# An antibody Fv against a Solimonas STAS domain

A protein surface that mixes oily and charged side chains poses a double problem. A binder must fit the nonpolar parts closely enough to displace water, while supplying new partners for any polar groups it buries. The surface here is a largely helical site on a STAS domain-containing protein from Solimonas, and the binder is an antibody Fv. All structures and binding effects described are computed, and none is an experimental finding.

Target: MSGLPEKLDLHSVPGLMPRADMLAASGTLDLSGVRQVDSAGVAFLVELQRRARRQQRDLSYTGAGERLRRLAAFFEVDTLLKLA

Starting Fv: VH: QVQLVQSGAEVKKPGASVKVSCKASGYTFTNYAMHWVRQAPGQGLEWMGTITAYDGEPNYAQKFQGRVSMTRDTSTSTVYMELSSLRYEDTAVYYCARGARDYSDPDSPGFGGYFAYWGQGTLVTVSS VL: QSVLTQPASVSGSPGQSITISCTGTSSDVFGFFPASWYQQHPGKAPKLMIYEDSERASGVSSRFSGSKSGNTASLTISGLQAEDEADYYCFSLHVIYFRVFGGGTKLTVL

Folding the sequences together gives this model.
Amino acid sequence: MSGLPEKLDLHSVPGLMPRADMLAASGTLDLSGVRQVDSAGVAFLVELQRRARRQQRDLSYTGAGERLRRLAAFFEVDTLLKLA
Amino acid sequence: QVQLVQSGAEVKKPGASVKVSCKASGYTFTNYAMHWVRQAPGQGLEWMGTITAYDGEPNYAQKFQGRVSMTRDTSTSTVYMELSSLRYEDTAVYYCARGARDYSDPDSPGFGGYFAYWGQGTLVTVSS
Amino acid sequence: QSVLTQPASVSGSPGQSITISCTGTSSDVFGFFPASWYQQHPGKAPKLMIYEDSERASGVSSRFSGSKSGNTASLTISGLQAEDEADYYCFSLHVIYFRVFGGGTKLTVL
């Protein structure tokens, strides 16, 4: 498990921020354990991609569920997120 | 060469409904999301909702949920926005605006949630 | 009260540079989402000027530049010209309201 909670949402995102640089540097994050996601969760994943870019690193996500994919499409950030 | 041409101005009474059309040309219609944005006289821009590119499903701002319906007709490349139970404060210019993400192109730029092309606007006046 | 705060007005003389700010709050995670900027002349539809914080839209003069630091996006217009007199709106995604515009800034060129 990549250290992401089952609920990636408004309540959990603040607690993840101290780890954001480390997560952005990881190269690949497995989202298969994420079962609940909201727009704050999408915002966090966007922020990780922006941090990875500033670190000059590639980051990709694996195992994204359908809810996350639909939210990413709704916000039109699905290409930016690089969901595999 | 992208064009978004909207239907003409409307005058409606409170409690009525209005349906505004937006005919698109110059691109593959179903490859892009379409948004509706309104602007009351002397006021700022307000996003109302989006029809997604690939499945044509509408998503509305909470403020309009229950009063707005957005649909599209792919055979005529036209998007419709219908606002019901009109109030005086619904007097505004209503714009259609196309998203920037080309869903048929895997190399399309990353963030596409902004409004690259706009219709000319449709004035809806609600008065008794 | 707009979710994204812009000054109501700014002014400058021809040839000067001006900057318009757009500030969100940390609770709306504005800093996580790319910002865009729109110019609107009276009676006209808005026109996209800047997207993804700093990218100029096609056909937009290099006098327009955008940046973002923390929870503040900025639009800078150098070499002010009379035709720059317009309303300017920032825009971003939002975790609660999904898509929001700033309240707008009227630019006057004196």
């Amino acid at each position: 498990m990549s250290g992401l909670p089952e609920k990636l949402d408004l309540h959990s995102v603040p607690g993840l921020m101290p780890r954001a640089d480390m997560l952005a540097a990881s190269g690949t994050l497995d989202l298969s354990g994420v079962r609940q996601v909201d727009s704050a969760g999408v915002a966090f994943l966007v922020e990780l991609q922006r941090r990875a870019r500033r670190q000059q690193r590639d980051l990709s996500y694996t195992g994204a569920g359908e809810r996350l994919r639909r939210l990413a499409a709704f916000f039109e950030v699905d290409t930016l997120l690089k969901l595999a | 060469q992208v064009q978004l041409v909207q239907s003409g101005a409307e005058v409606k009474k409170p409690g009525a409904s209005v349906k505004v059309s937006c005919k698109a040309s110059g691109y593959t219609f179903t490859n892009y999301a379409m948004h509706w944005v309104r602007q009351a006289p002397g006021q700022g821009l307000e996003w109302m909702g989006t029809i997604t590119a690939y499945d044509g499903e509408p998503n509305y701002a909470q403020k309009f949920q229950g009063r707005v319906s957005m649909t599209r007709d792919t055979s005529t490349s036209t998007v419709y926005m219908e606002l019901s139970s009109l109030r005086y404060e619904d007097t505004a210019v209503y714009y259609c605006a196309r998203g920037a993400r080309d869903y048929s192109d895997p190399d399309s730029p990353g963030f596409g949630g902004y409004f690259a092309y706009w219709g000319q606007g449709t004035l809806v006046t609600v008065s008794s | 009260q707009s979710v994204l705060t812009q000054p109501a007005s700014v002014s400058g003389s021809p040839g000067q540079s001006i900057t318009i700010s757009c500030t969100g709050t940390s609770s709306d995670v504005f800093g996580f989402f790319p910002a865009s900027w729109y110019q609107q002349h009276p009676g006209k539809a808005p026109k996209l000027m800047i997207y993804e914080d700093s990218e100029r839209a096609s056909g937009v003069s290099s006098r327009f530049s955008g940046s973002k630091s923390g929870n503040t996006a900025s639009l800078t217009i150098s070499g002010l010209q009379a035709e720059d007199e317009a309303d300017y709106y920032c825009f971003s995604l939002h975790v609660i309201y999904f898509r929001v515009f700033g309240g707008g800034t009227k630019l006057t060129v004196l």

Heavy-chain and light-chain residues carry the prefixes H: and L:, and target residues carry none. Numbering is sequential along each chain and follows no antibody scheme. Each trial edits the reference, the best design so far, and is compared with it.

## Trial 1

What H:Asp55Lys + L:Phe32Arg does to predicted binding is weaken it greatly. In the reference, L:Phe32 of CDR-L1 lies against Met17, Ala43, Phe44 and Glu47, while H:Asp55 of CDR-H2 has no lasting contact. The variant cannot be placed reliably on the target. Putting a charge on a mostly nonpolar patch is a plausible cause, though the heavy-chain charge reversal may contribute.

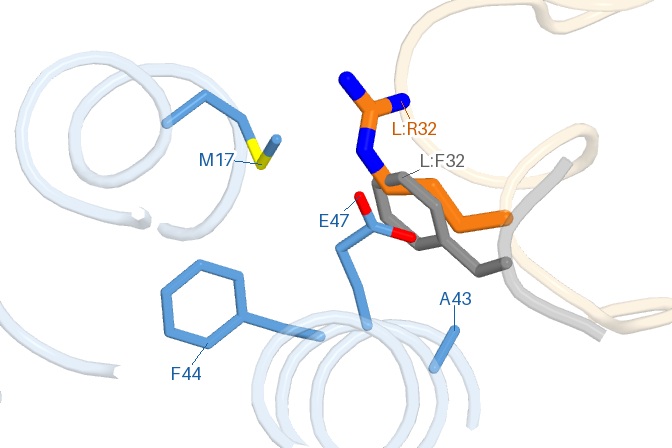
L:Phe32Arg beside Met17, Ala43, Phe44 and Glu47, with the old side chain gray, the new one orange and target residues blue. The close-ups each come from a single predicted structure, whose polar contacts are dashed; the text goes by what most predictions agree on, which may be fewer bonds.

## Trial 2

For H:Pro109Ala + L:Phe98Lys, the computed verdict is a severely impaired binder. L:Phe98 of CDR-L3 rests on Phe74 and Phe75, whereas H:Pro109 of CDR-H3 only grazes Thr79. The variant's position is uncertain. Lysine probably suits the aromatic pair poorly, and losing proline may also loosen the heavy-chain loop.

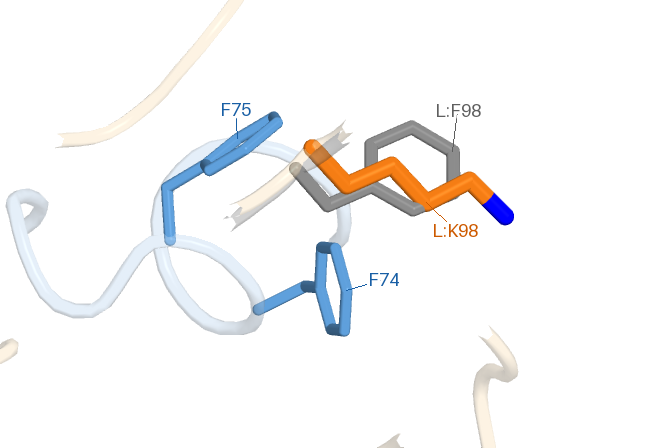
L:Phe98Lys with Phe74 and Phe75.

## Trial 3

For the H:Arg101Lys + H:Gly112Asp variant, we would expect binding far weaker than the reference's. Both positions lie in CDR-H3: H:Arg101 forms a salt bridge with Asp78 and a hydrogen bond to Thr79, and H:Gly112 bonds backbone to backbone with Glu76. No dependable pose emerges. Lysine lacks arginine's broad hydrogen-bonding group, and aspartate could be repelled by Glu76.

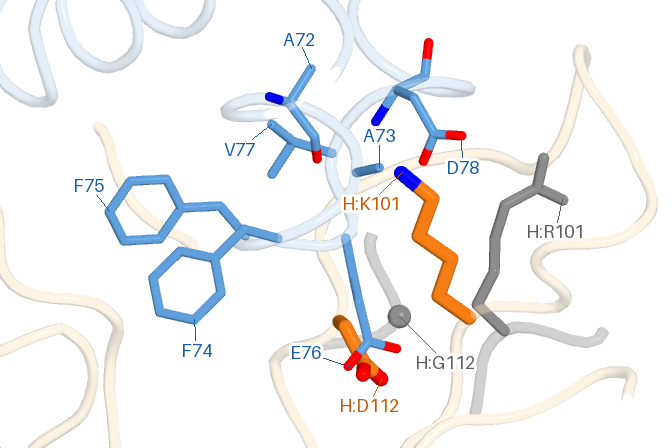
H:Arg101Lys + H:Gly112Asp laid onto the reference pose, with the target stretch from Ala72 to Asp78.

## Trial 4

The binder is changed by L:Pro34Ser + L:Val95Leu, and predicted impairment follows. L:Val95 of CDR-L3 sits against Ser39 and Ala40, its backbone hydrogen-bonded to Ser39. L:Pro34 of CDR-L1 only brushes Arg50. The new contacts cannot be read with confidence, but leucine may fit this spot less well than compact valine.

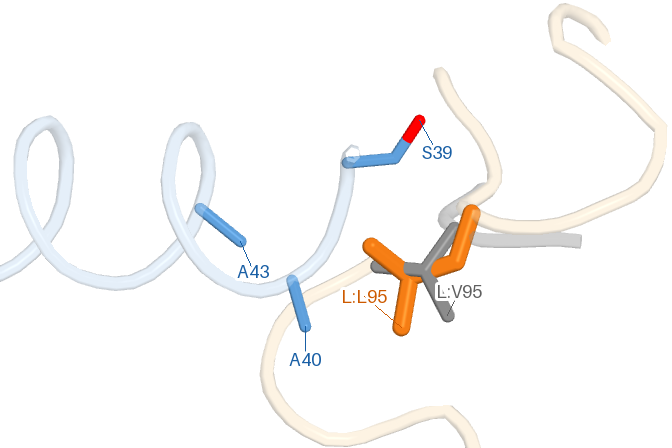
L:Val95Leu near Ser39, Ala40 and Ala43.

## Trial 5

Against the reference, H:Pro109Leu + L:Phe98Pro loses heavily on predicted affinity. The edits remove the proline near Thr79 and the aromatic ring that meets Phe74 and Phe75, and the model finds no trustworthy placement. Moving proline out of one loop and into another could disturb both.

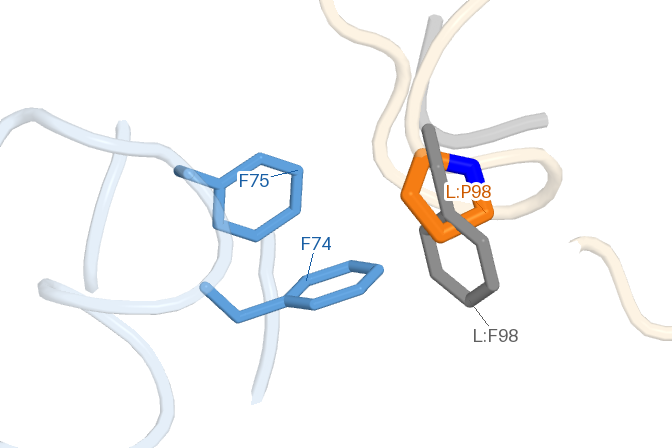
L:Phe98Pro with Phe74 and Phe75.

## Trial 6

On this prediction, H:Asp105Thr + L:Phe98Pro would make binding weaker. H:105, in CDR-H3, holds no stable contact before or after. L:Pro98 still meets Phe74 and Phe75, and L:Val29 gains Ala40, but H:Gly112 loses its backbone bond to Glu76. Proline can thus occupy this position, so the larger loss in trial 5 may owe something to H:Pro109Leu.

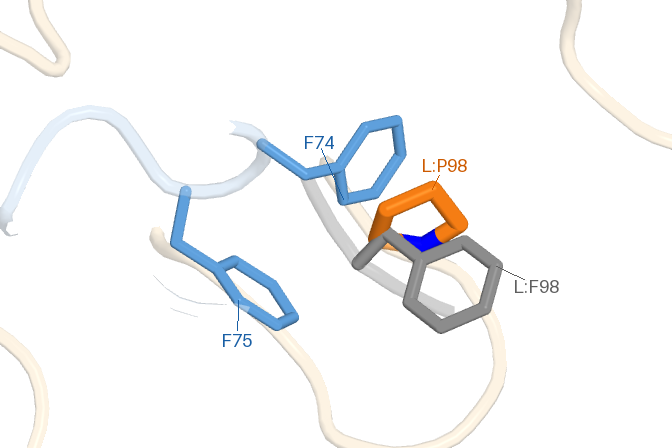
L:Phe98Pro beside the aromatic pair Phe74 and Phe75.

## Trial 7

What H:Ala33Arg + L:Val95Ser does to modelled binding is weaken it. In CDR-H1, H:Ala33 hardly reaches Glu76, whereas arginine lies against it and bonds to the Ala73 backbone, a partner that H:Tyr103 loses. L:Ser95 only skims Ser39, giving up valine's packing and backbone bond. These losses appear to outweigh new contacts from L:Val29 to Ala40 and L:Phe32 to Val13.

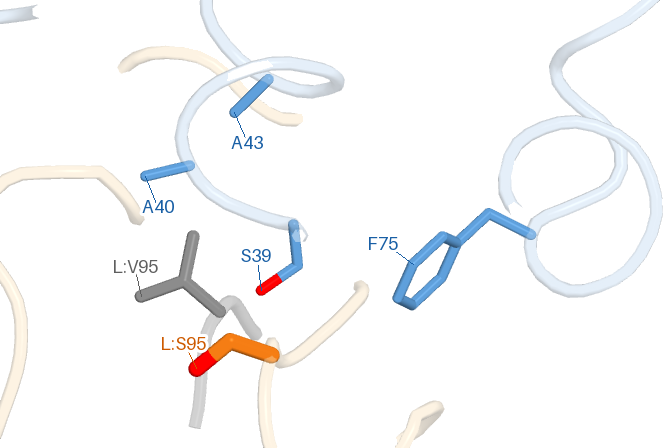
L:Val95Ser with Ser39, Ala40, Ala43 and Phe75.

## Trial 8

For L:Phe30Ile + L:Pro34Met, the computed verdict is an improved binder. L:Phe30 has no persistent contact, but isoleucine settles against Val13, Ala43, Phe44 and Glu47. L:Met34 reaches Val46 and Leu80, where proline merely brushed Arg50. L:Phe33 gains Val46 and Phe75, and L:Glu52 forms a salt bridge with Arg53. In exchange, L:Phe32 leaves Met17 and Ala43, and H:Phe111 leaves Val77.

CDR-L1 seems to reseat, covering the nonpolar helical face with aliphatic side chains. Both edits enter the reference.

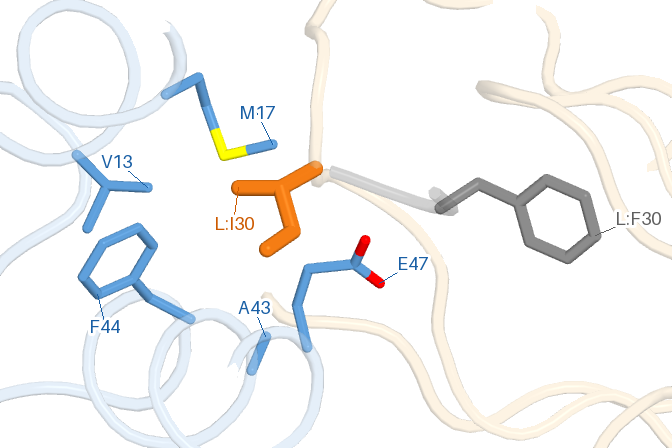
L:Phe30Ile with Val13, Met17, Ala43, Phe44 and Glu47, the old binder laid onto the new pose.

## Trial 9

For the H:Ala33Val + H:Gly99Ser variant, we would expect stronger binding than the reference's. Both original residues scarcely touch Glu76. Now valine lies against it, and serine, at the base of CDR-H3, hydrogen-bonds to it. H:Phe111 gains Glu76 and Val77, and L:Met34 gains Arg50. H:Ala100 and H:Arg101 lose backbone bonds to Glu76, and L:Phe33 leaves Phe75.

A snug enclosure with a hydroxyl donor plausibly suits the glutamate. Both edits are carried forward.

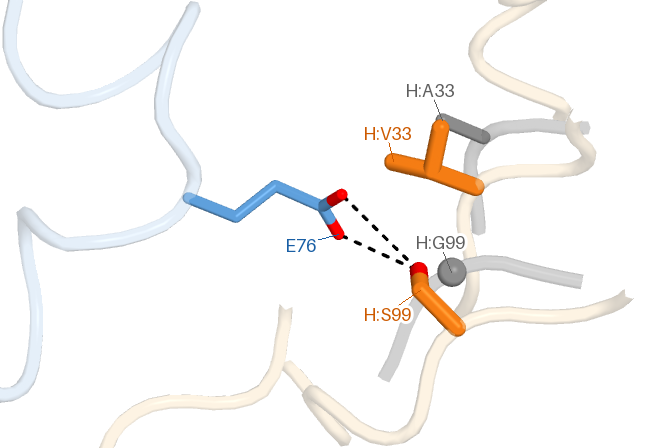
H:Ala33Val + H:Gly99Ser around Glu76.

## Trial 10

The binder is changed by H:Ser99Arg + L:Ile96Ser, with impairment as the predicted result. Replacing serine, arginine lies along Glu76 and bonds to its backbone without forming a salt bridge. H:Phe111 loses Glu76 and Val77, and H:Arg101 its bridge to Asp78, although L:Phe33 regains Phe75. In CDR-L3, L:96 gives up only a faint touch on Ser39. Arginine's bulk may crowd the pocket despite its complementary charge.

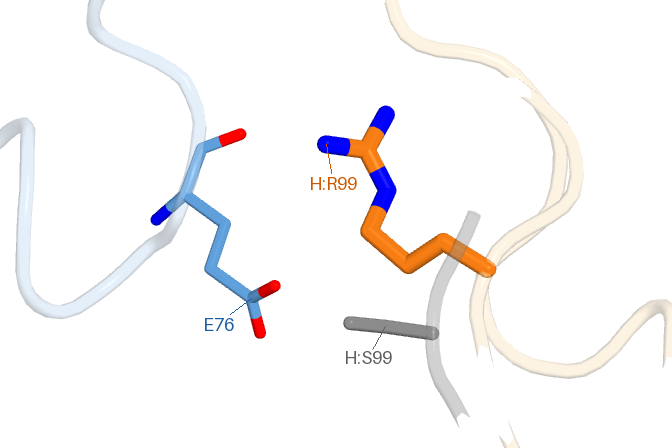
H:Ser99Arg beside Glu76.

## Trial 11

Against the reference, H:Tyr103Leu + L:Leu93Arg loses by a wide margin on computed affinity. In CDR-H3, H:103 loses marginal contact with Glu76 and Asp78. In CDR-L3, L:Arg93 keeps leucine's contact with Phe75 and bonds to the backbones of Phe75 and Glu76. H:Gly113 also bonds to Glu76, and L:Phe33 meets Phe75. However, H:Phe111 leaves Glu76, and L:Val95's bond and L:Phe98's packing to Ser39 disappear. The new bonds may not repay the cost of burying a charge.

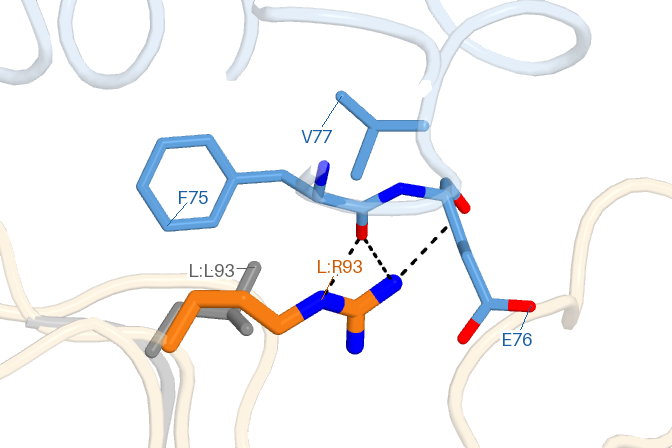
L:Leu93Arg with Phe75, Glu76 and Val77.

## Trial 12

On this prediction, H:Pro109Leu + L:Met34Pro would make binding much weaker. H:Pro109 by now has a backbone bond with Leu80, whereas leucine only grazes Thr79. Restoring L:Pro34 trades packing on Val46, Arg50 and Leu80 for a glancing touch on Arg50. L:Phe32 returns to Met17, Ala43 and Glu47, while L:Ile30 loses Met17 and Ala43, and L:Val29 loses Pro14. This partial reversal suggests that methionine supports the reseated loop, although the heavy-chain edit confounds the comparison.

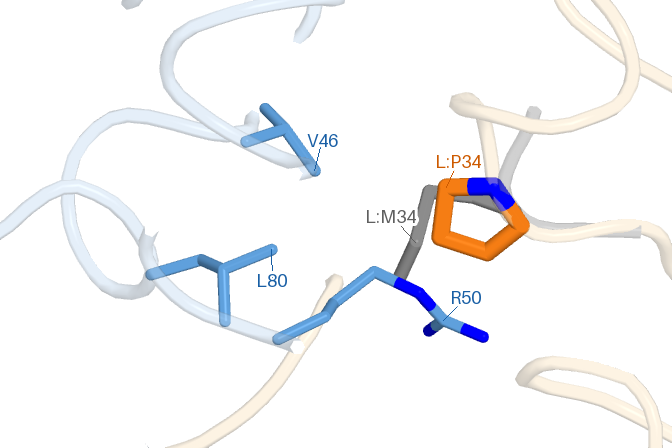
L:Met34Pro with Val46, Arg50 and Leu80.

## Trial 13

What H:Tyr114Phe + L:Ala35Val does to predicted binding is strengthen it. Neither position, in CDR-H3 and CDR-L1 respectively, makes sustained contact with the target before or after. Elsewhere, L:Glu52 gains a backbone hydrogen bond involving Arg50, and H:Arg101 loses its bridge to Asp78. The contacts do not explain the gain, which might arise from packing within the Fv. Both edits join the reference.

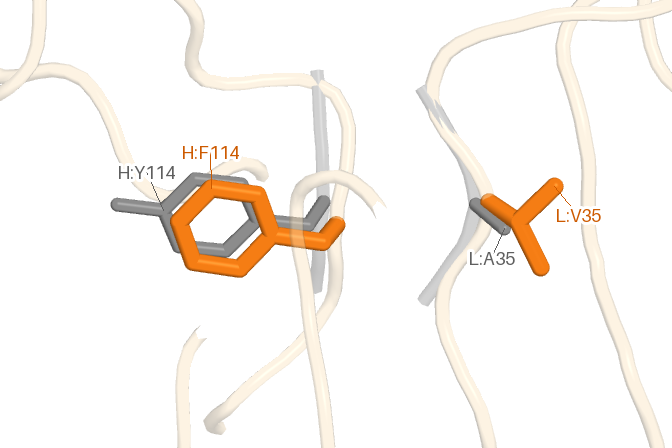
H:Tyr114Phe + L:Ala35Val, with no target residue close enough to be drawn.

## Trial 14

For H:Ser99Asp + H:Gly110Leu, the computed verdict is a severely impaired binder. H:Ser99 hydrogen-bonds to Glu76, and H:Gly110 of CDR-H3 lightly touches Glu76, Thr79 and Leu80. The variant has no well-defined pose. Aspartate would set like charges together, and leucine may need space that only glycine leaves free.

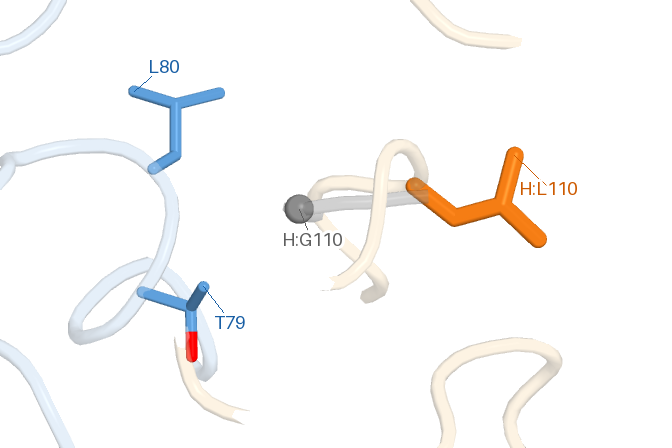
H:Gly110Leu laid onto the reference pose, near Thr79 and Leu80.

## Trial 15

For the H:His35Leu + L:Ile30Trp variant, we would expect binding far weaker than the reference's. H:His35 of CDR-H1 hydrogen-bonds to Glu76, and leucine loses that contact. L:Ile30 covers Val13, Met17, Ala43 and Phe44, but tryptophan retains only Met17. Together with the unengaged starting phenylalanine, this suggests that large rings fit poorly here, though the lost hydrogen bond may matter as much.

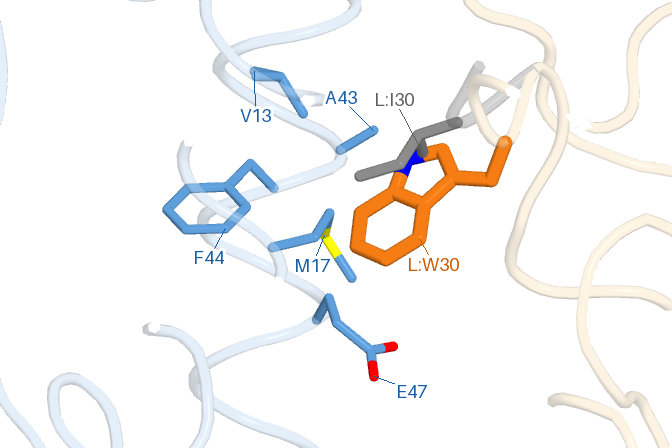
L:Ile30Trp with Val13, Met17, Ala43, Phe44 and Glu47.

## The resulting design

The best design is that of trial 13, carrying H:Ala33Val + H:Gly99Ser + H:Tyr114Phe + L:Phe30Ile + L:Pro34Met + L:Ala35Val. Its interface is modelled with confidence, and its predicted binding is far stronger than the starting Fv's.

Final Fv: VH: QVQLVQSGAEVKKPGASVKVSCKASGYTFTNYVMHWVRQAPGQGLEWMGTITAYDGEPNYAQKFQGRVSMTRDTSTSTVYMELSSLRYEDTAVYYCARSARDYSDPDSPGFGGFFAYWGQGTLVTVSS VL: QSVLTQPASVSGSPGQSITISCTGTSSDVIGFFMVSWYQQHPGKAPKLMIYEDSERASGVSSRFSGSKSGNTASLTISGLQAEDEADYYCFSLHVIYFRVFGGGTKLTVL

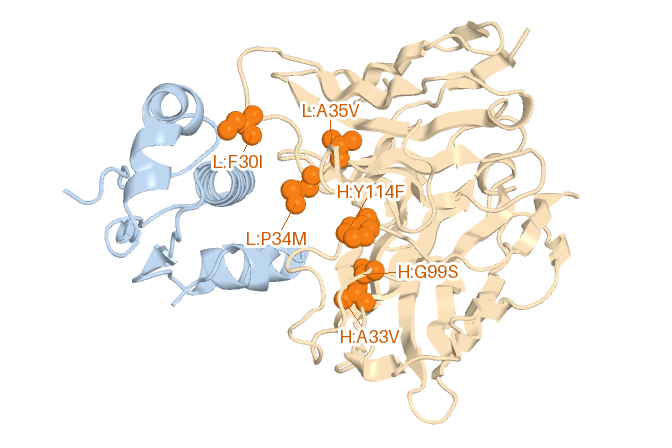
The final complex, with the target pale blue, the binder pale orange and side chains that differ from the start as orange spheres.

## What this target wants

Because every edit comes in a pair, individual preferences remain inferences. Around Glu76, the predictions favor hydrogen-bond donors at H:His35 and H:Ser99, a salt bridge from L:Arg99, and nonpolar walls from H:Val33 and H:Phe111. H:Arg101 bonds to neighboring Thr79, and its bridge to Asp78 appears dispensable.

On the nonpolar surfaces, they favor branched aliphatic L:Ile30 against Val13, Met17, Ala43 and Phe44, with aromatic L:Phe33 and flexible L:Met34 over Val46. L:Asp53 pairs with nearby Arg50. Phe74 and Phe75 are best served by aromatic L:Phe98 and aliphatic L:Leu93, and Ser39 and Ala40 by compact L:Val95.

The predictions disfavor charges at L:32, L:93 and L:98, large rings at L:30, arginine at H:33 or H:99, and acids beside Glu76. They also favor keeping H:Pro109, H:Gly110 and H:Gly112, which probably preserve the shape of CDR-H3.